# Antibody mutations at a helical patch of Sulfurovum cytochrome C

Target, cytochrome C from Sulfurovum sp.: MKNVTKLALTALFGFAMLTTTVDAGSINKGQKIYAEKIKGQCADKTGGDFAVAFKQKEWEDAFKTGNFEVKVKEVCPKIETYKEKWTPHLFEFAYEYAGDTGNEPAC

Starting antibody Fv: VH: QVQLQQSGPELVKPGASVKISCKASGYDITSYQMSWVKQRPGEGPEWIGRIFRIDGDTSSTGKFKDKATLTADKSSNTAYIHLSSLTSEDSAVYFCARIYQSPSKAYWGQGTTLTVSS VL: DIQMTQSPASLSASVGEAVTITCRLSENDDYTLAWYQQKQGKSPQLLVYRASNLAEGVPSRFSGSGSGTQFSLKINSLQPEDFGTYYCQHIGSDTSTFGGGTKLEIK

Here is the predicted structure of the unmutated complex.
């Protein structure tokens, strides 16, 4: 929502800014992966409702200790397919919209 | 495809500093944690610390807090460990590793031998 | 801080035998434990992550188990290539610790 608009304006002003932001596990890429790969395995739970299930520290601790997929499965216990390459992007999305942030993703 | 290539051996005098590099290929280093491990001859590995992203999110054990500084450079896709005030106790092989965010796979650098000698 | 006791410190066994190596933590912090094999002159090689999951390419004769403060690595039907040193690693959100190691010699 607000963050998507700010990101679009930032991207218009610099290749170096775009390279730095986009290559570091983009929030938008994580949101897209959730919608396309996870939501259907998560009883169609929205990305916002997925992310608010845990606080930023809880998502981050799971990510840093190799337990992120386990944390995802706590929200989405019926997941059958999970690829580890999704993890850094899903983390950035979940972290940005975590339950203690007050942020809401667009759509 | 994912490879971690470390800089070559270092021979330094006591009191000096050294910077060891770990160049990643096949992925963006800012998306994953990079860990550093020390291993003296005949001893087990000893965890130094890790860095997540550029310069801002590091953690290390108290033993290494004032000895080692962890940094990363996105443009060169390279992580660094800076070791200061070197003594003979710092002589070891130092490894970089990416091991936690894709836990079913581990990637280790080849190791960098540091020798601190008069 | 988490202290780890790995036992035995050394072990000798014949090809075809089974061995068990243990790692005990001073306290349970609900994070995780990994197991590594290290050949002389090489970097450590991951065997088990999150206590009981085999890493990619690890033969099924290896298994990890345990929870809380006590963890085990079992090697069934030892092969000549299994000699080397084995380490457990506790992985916390802030820091990590390696065990003291177990040197396995094949008779």
């Amino acid at each position: 929502m607000k963050n998507v608009t700010k990101l679009a304006l930032t991207a218009l002003f610099g290749f170096a800014m775009l390279t730095t932001t986009v290559d570091a596990g983009s929030i938008n890429k994580g949101q897209k992966i959730y919608a396309e790969k996870i939501k259907g395995q998560c009883a169609d739970k929205t990305g916002g409702d997925f992310a608010v299930a845990f606080k930023q520290k809880e998502w981050e601790d799971a990510f840093k200790t190799g337990n992120f997929e386990v944390k995802v499965k706590e929200v989405c216990p019926k997941i059958e397919t999970y690829k580890e390459k999704w993890t850094p992007h899903l983390f950035e999305f979940a972290y940005e919209y975590a339950g203690d942030t007050g942020n809401e993703p667009a759509c | 495809q994912v490879q971690l290539q470390q800089s070559g051996p270092e021979l330094v005098k006591p009191g000096a500093s050294v910077k060891i590099s770990c160049k990643a290929s096949g992925y963006d280093i800012t998306s994953y944690q990079m860990s550093w491990v020390k291993q003296r001859p005949g001893e087990g590995p000893e965890w130094i610390g890790r860095i997540f992203r550029i310069d801002g999110d590091t953690s290390s054990t108290g033993k290494f807090k004032d000895k080692a500084t962890l940094t990363a450079d996105k443009s060169s896709n390279t992580a660094y460990i800076h070791l200061s005030s070197l003594t003979s106790e710092d002589s070891a092989v130092y490894f970089c590793a990416r091991i936690y965010q894709s836990p079913s796979k581990a990637y280790w650098g080849q190791g960098t031998t540091l020798t601190v000698s008069s | 801080d988490i202290q780890m006791t790995q036992s035995p410190a050394s072990l000798s066994a014949s090809v075809g035998e089974a061995v068990t190596i243990t790692c005990r933590l001073s306290e349970n912090d609900d994070y995780t434990l990994a197991w590594y094999q290290q050949k002389q002159g090489k970097s450590p090689q991951l065997l088990v992550y999150r206590a009981s999951n085999l890493a990619e390419g690890v033969p099924s004769r290896f298994s990890g188990s345990g929870s809380g403060t006590q963890f085990s690595l079992k090697i069934n039907s030892l092969q000549p290539e299994d000699f080397g040193t084995y380490y457990c690693q506790h992985i916390g959100s802030d820091t990590s610790t390696f065990g003291g190691g177990t040197k396995l010699e094949i008779k």

The site is mostly helical, spanning target E60 to V70 and E84 to Y95. It mixes acidic side chains with F63, K64, P88 and F91. Numbering is sequential along each chain, not by an antibody scheme. All structures and binding effects are model predictions, so experiments could show otherwise.

## Step 1: heavy-chain I99M, light-chain Y31F

Should I expect these mutations to boost binding?

Result: Yes, a boost is predicted. Light-chain F31 gives up tyrosine's hydrogen bond to target D61 but still rests against D61 and T65, so the hydroxyl seems dispensable. Position 99 in CDR-H3 has no stable contact either way, while heavy-chain P103 newly meets target G66. Neither mutation can be credited alone, and both carry forward.

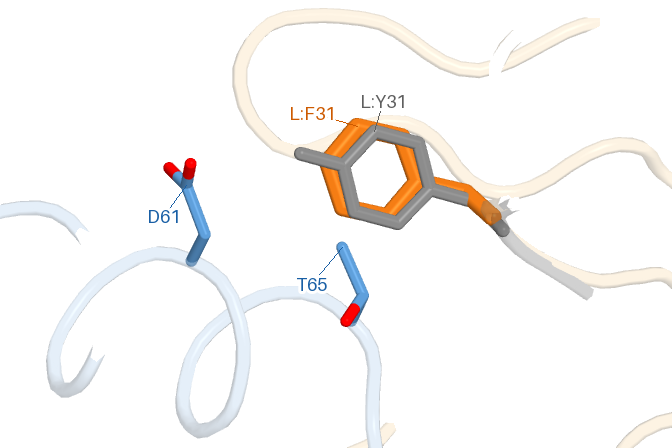
Light-chain Y31F beside target D61 and T65, with the old side chain gray, the new orange and the target blue. Here and below, any dashes link polar atoms that lie close in one sampled model; the text goes by what most predictions agree on, which may be fewer bonds.

## Step 2: heavy-chain D55E and S104N, light-chain S93K

True or false: relative to the running best, this trio would favor binding.

Result: False; it is predicted to disfavor binding strongly. Heavy-chain S104 hydrogen-bonds to target E84, and light-chain S93 to target D61. Their larger replacements only graze those residues, suggesting that small hydroxyls fit better. Heavy-chain position 55 makes no lasting contact.

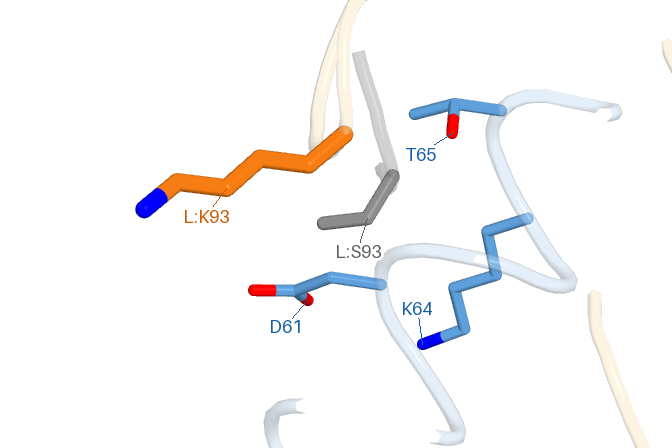
Light-chain S93K with target D61, K64 and T65.

## Step 3: heavy-chain Q33P

Is complex formation favored or disfavored by Q33P?

Result: Disfavored, in the model. This CDR-H1 proline keeps glutamine's contact with target K64 and adds F63, but the binder loses contacts with target P88, G66 and N67. The rigid ring may unsettle the loop.

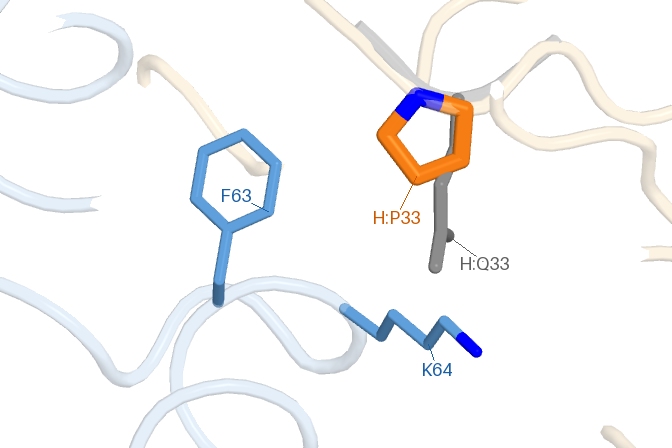
Heavy-chain Q33P with target F63 and K64, the old binder overlaid on the new pose.

## Step 4: heavy-chain Q33F and Q101G

Could you say whether the binder attaches better after these mutations?

Result: No, it is predicted to attach far less well. Heavy-chain F33 reaches target F63 and K64, but glycine in CDR-H3 loses Q101's packing against F63 and its hydrogen bond to that residue's backbone. The added ring apparently cannot compensate.

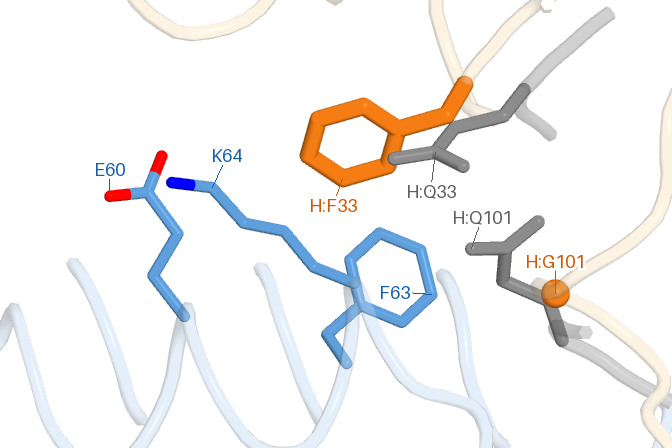
Heavy-chain Q101G and Q33F with target E60, F63 and K64.

## Step 5: heavy-chain R50T, R53N and I54L

Compared with the running best, does this version have improved binding?

Result: No, predicted binding declines sharply, and no reliable pose emerges. In CDR-H2, losing R50 removes a like charge near target K64, but losing R53 removes the salt bridge partner of target E92, a possible cause. I54 has no stable contact to lose.

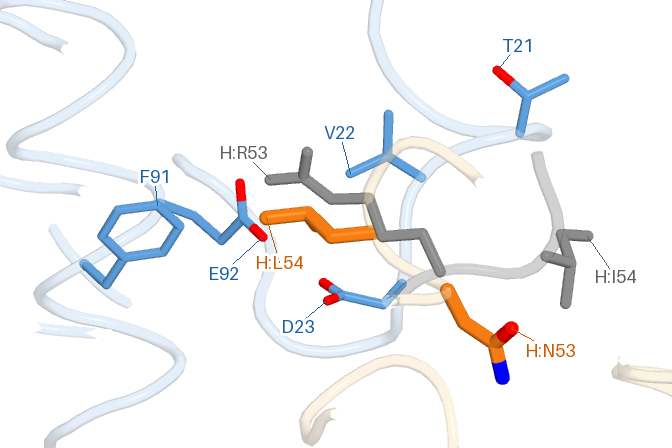
Heavy-chain I54L and R53N overlaid on the earlier pose, near target V22, F91 and E92.

## Step 6: heavy-chain P103G

Should I expect P103G to boost binding?

Result: No, expect a decline. Proline lies against target G66 and E84, whereas glycine holds neither, and neighboring heavy-chain S102 also lets go of E84. Proline probably supplies both contact surface and stiffness to CDR-H3.

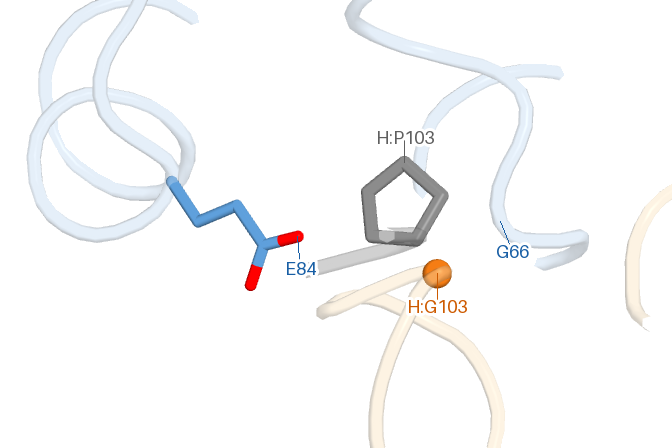
Heavy-chain P103G with target G66 and E84.

## Step 7: heavy-chain F52L

True or false: F52L would favor binding.

Result: False; it is predicted to disfavor binding. Phenylalanine spans target F63 and F91, while leucine touches F63 and K64 but misses F91. Target K64 also swaps its salt bridge from heavy-chain D57 to light-chain D94. A broad ring seems better suited to this aromatic patch.

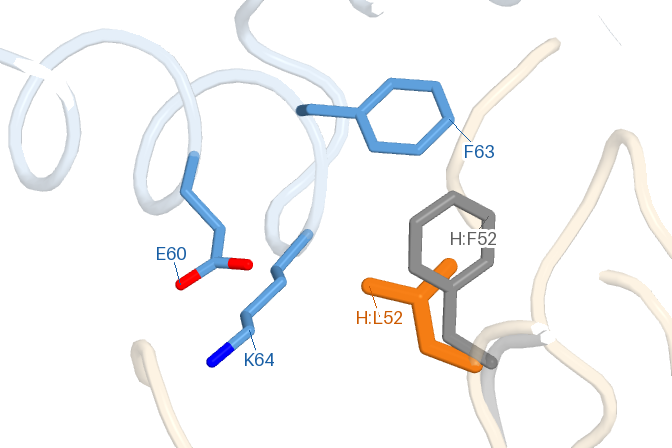
Heavy-chain F52L with target E60, F63 and K64, the old binder overlaid on the new pose.

## Step 8: heavy-chain T30V and Q101Y

Is complex formation favored or disfavored by this pair?

Result: Strongly disfavored, by prediction. Tyrosine contacts target F63 and K64 but lacks glutamine's hydrogen bond to the F63 backbone. The binder shifts, perhaps to fit the ring, and heavy-chain S104 loses its backbone bond to target E84. Valine drops T30's faint contact with target D23 and A24.

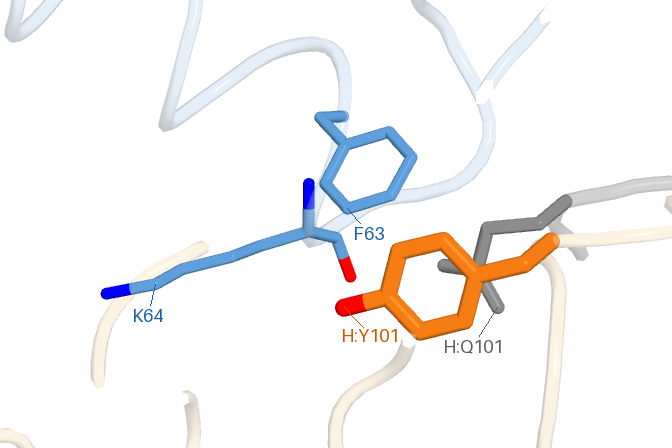
Heavy-chain Q101Y with target F63 and K64.

## Step 9: heavy-chain Q33F, I54V and Q101G

Could you say whether the binder attaches better with this trio?

Result: No, modelled attachment is much poorer. This repeats step 4 with a change at a position lacking stable contact. The placement is too uncertain to interpret, though the glutamines facing target K64 and F63 are again missing.

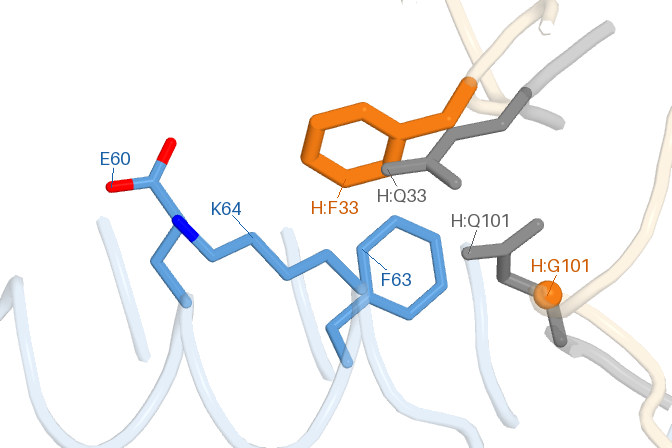
Heavy-chain Q101G and Q33F with target E60, F63 and K64.

## Step 10: heavy-chain Y32F and R53S, light-chain R50L

Does this version improve on the running best?

Result: No, computed binding falls steeply, with no dependable pose. Heavy-chain Y32 rests on target P88, which phenylalanine could plausibly do too. Likelier causes are the lost arginines: heavy-chain R53 pairs with target E92, and light-chain R50 bonds to the target G66 backbone while lying along N67 and V70.

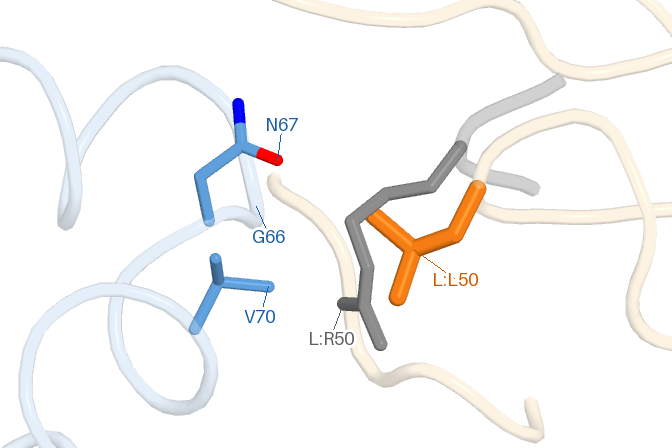
Light-chain R50L overlaid on the earlier pose, with target G66, N67 and V70.

## Step 11: heavy-chain F52H and D55N

Should I expect these mutations to boost binding?

Result: No, expect a large decline. The model finds no convincing placement. Since D55 has no stable contact, suspicion falls on histidine, which is smaller and more polar than the ring that spans target F63 and F91.

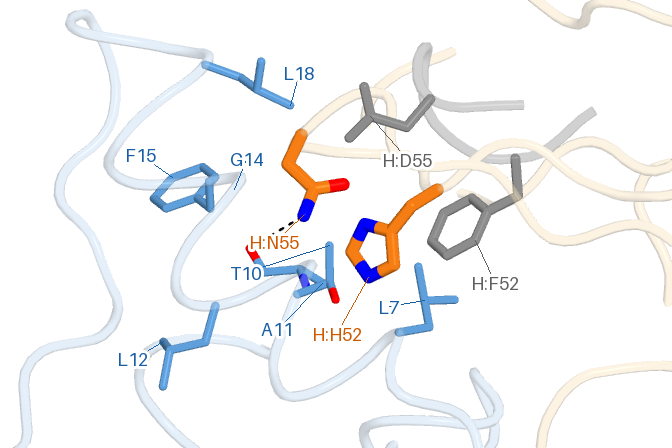
Heavy-chain F52H and D55N with target residues including L7, A11 and F15.

## Step 12: heavy-chain R50Y, F52I and Y100L

True or false: this trio would favor binding.

Result: False; predicted binding is much weaker. Heavy-chain Y50 replaces a like charge near target K64 with a hydrogen bond, but I52 keeps only target F63, and the pose moves. Position 100 merely brushes the target either way. Losing target F91 may again matter.

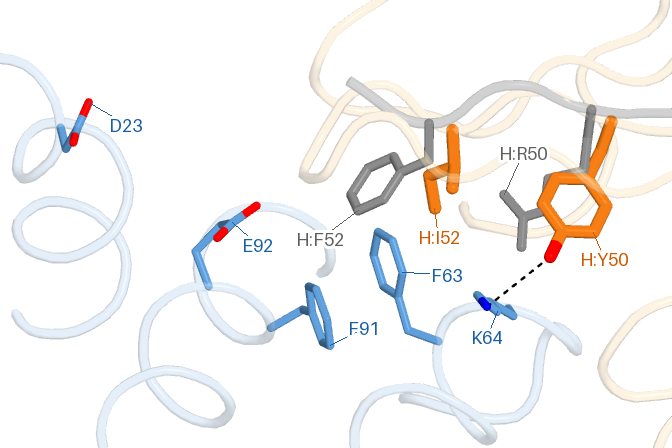
Heavy-chain F52I and R50Y with target F63, K64, F91 and E92.

## Step 13: light-chain D29S

Is complex formation favored or disfavored by D29S?

Result: Favored, in the model, and the mutation carries forward. Neither residue at this CDR-L1 position holds the target, though heavy-chain R53 newly touches target T21 and V22. Removing negative charge may help against an acidic site, but direct contacts do not explain the gain.

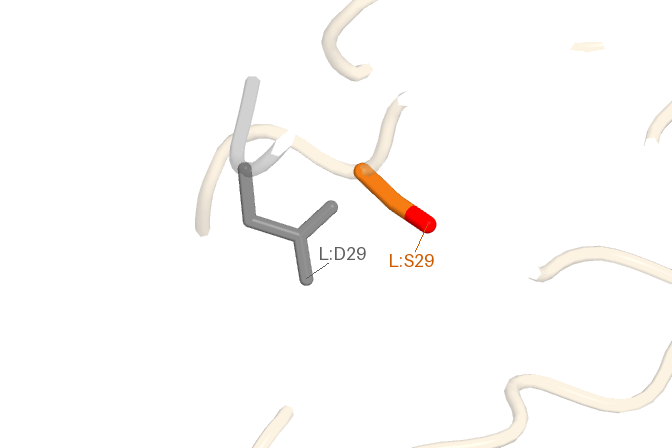
Light-chain D29S, with no target residue near enough to draw.

## Step 14: heavy-chain F52K, D57G and S104L

Could you say whether the binder attaches better after these mutations?

Result: No, it is predicted to attach far less well and has no trustworthy pose. Lysine brings charge to the target's F63 and F91 patch, glycine cannot form D57's salt bridge with target K64, and leucine lacks the hydroxyl for target E84. Any could contribute.

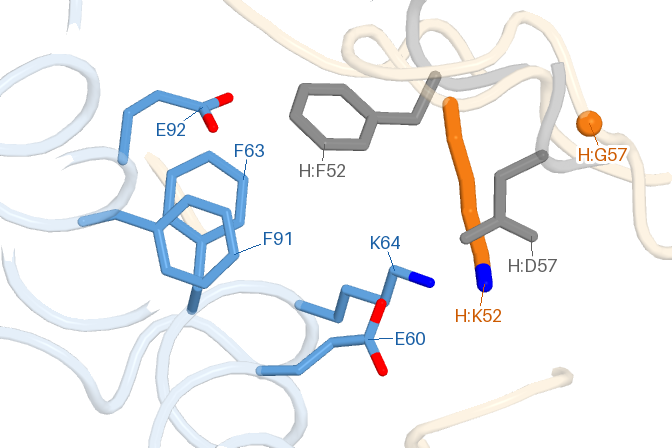
Heavy-chain F52K and D57G overlaid on the earlier pose, with target F63, K64 and F91.

## Step 15: heavy-chain Q101V and S104E, light-chain F31Y

Compared with the running best, is binding improved?

Result: No, predicted binding drops greatly. The pose shifts, valine leaves target F63, and glutamate loses serine's bonds to target E84, perhaps through repulsion. Light-chain F31 has no stable contact by now, and the restored tyrosine only skims target T65 and N67.

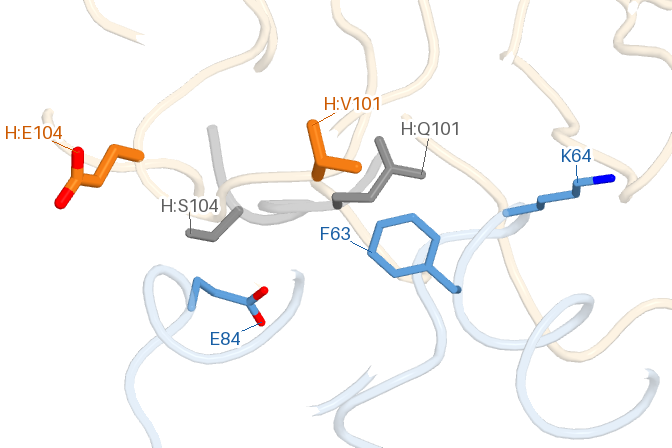
Heavy-chain Q101V and S104E with target F63, K64 and E84.

## Step 16: heavy-chain R50T and S104R, light-chain T32Q

Should I expect this trio to boost binding?

Result: No, expect a steep decline, with no credible pose. Arginine complements target E84 in charge but may be too long for serine's place. Heavy-chain R50, against target K64, and light-chain T32, against target T65, also change, so the cause is unresolved.

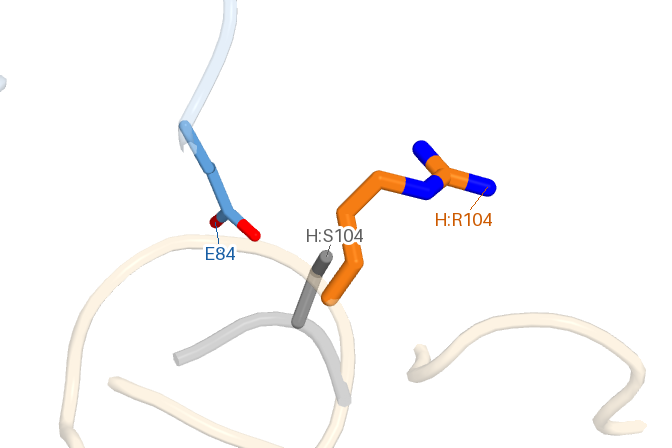
Heavy-chain S104R overlaid on the earlier pose, with target E84.

## Step 17: heavy-chain I54V and A106D, light-chain T32N

True or false: these mutations would favor binding.

Result: True, as modelled, and all carry forward. Light-chain N32 trades threonine's packing against target T65 for an amide hydrogen bond to target N67. Heavy-chain V54 and D106 make no stable contact, and R53 releases target T21 and V22. The new bond is a plausible contributor, though it is not tested alone.

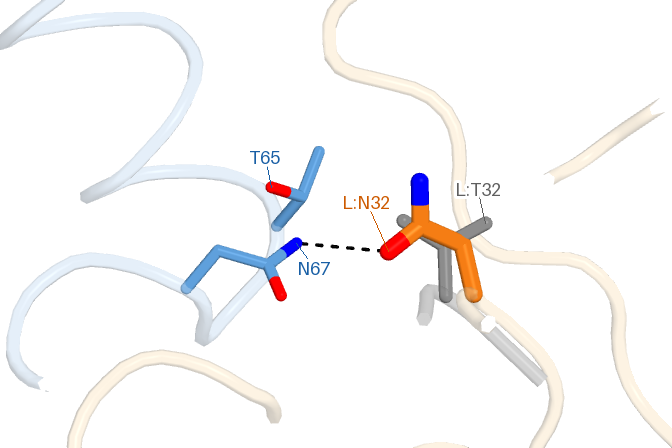
Light-chain T32N with target T65 and N67.

## The overall best design

Steps 1, 13 and 17 together give a design predicted to bind far better than the start, with a confidently modelled interface.

Final sequence: VH: QVQLQQSGPELVKPGASVKISCKASGYDITSYQMSWVKQRPGEGPEWIGRIFRVDGDTSSTGKFKDKATLTADKSSNTAYIHLSSLTSEDSAVYFCARMYQSPSKDYWGQGTTLTVSS VL: DIQMTQSPASLSASVGEAVTITCRLSENSDFNLAWYQQKQGKSPQLLVYRASNLAEGVPSRFSGSGSGTQFSLKINSLQPEDFGTYYCQHIGSDTSTFGGGTKLEIK

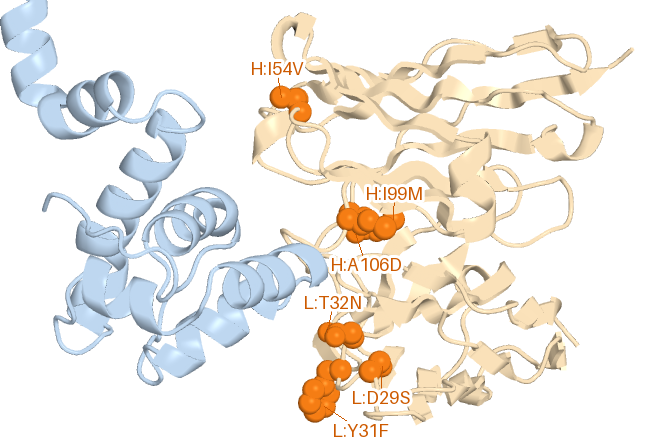
The final complex, with the target pale blue, the binder pale orange and mutated side chains as orange spheres.

## What does this target want from a binder?

The predictions favor keeping the heavy-chain core: phenylalanine at 52 across target F63 and F91, glutamines at 33 and 101 against target K64 and F63, and proline at 103 with a small hydroxyl at 104 beside target E84. They also favor retaining heavy-chain R53 and D57 for salt bridges to target E92 and K64, and heavy-chain R50 despite its charge. Only positions 33, 52 and 103 here are tested singly.

On the light chain, the favored design offers polar partners: S93 for target D61, and N32 and R50 for target N67. The gains come from modest changes around the rim, including removal of the light-chain D29 charge.

The predictions argue against smaller or charged replacements for heavy-chain F52, glycine at heavy-chain 101 or 103, proline at heavy-chain 33, and larger residues in place of the serines facing target E84 and D61.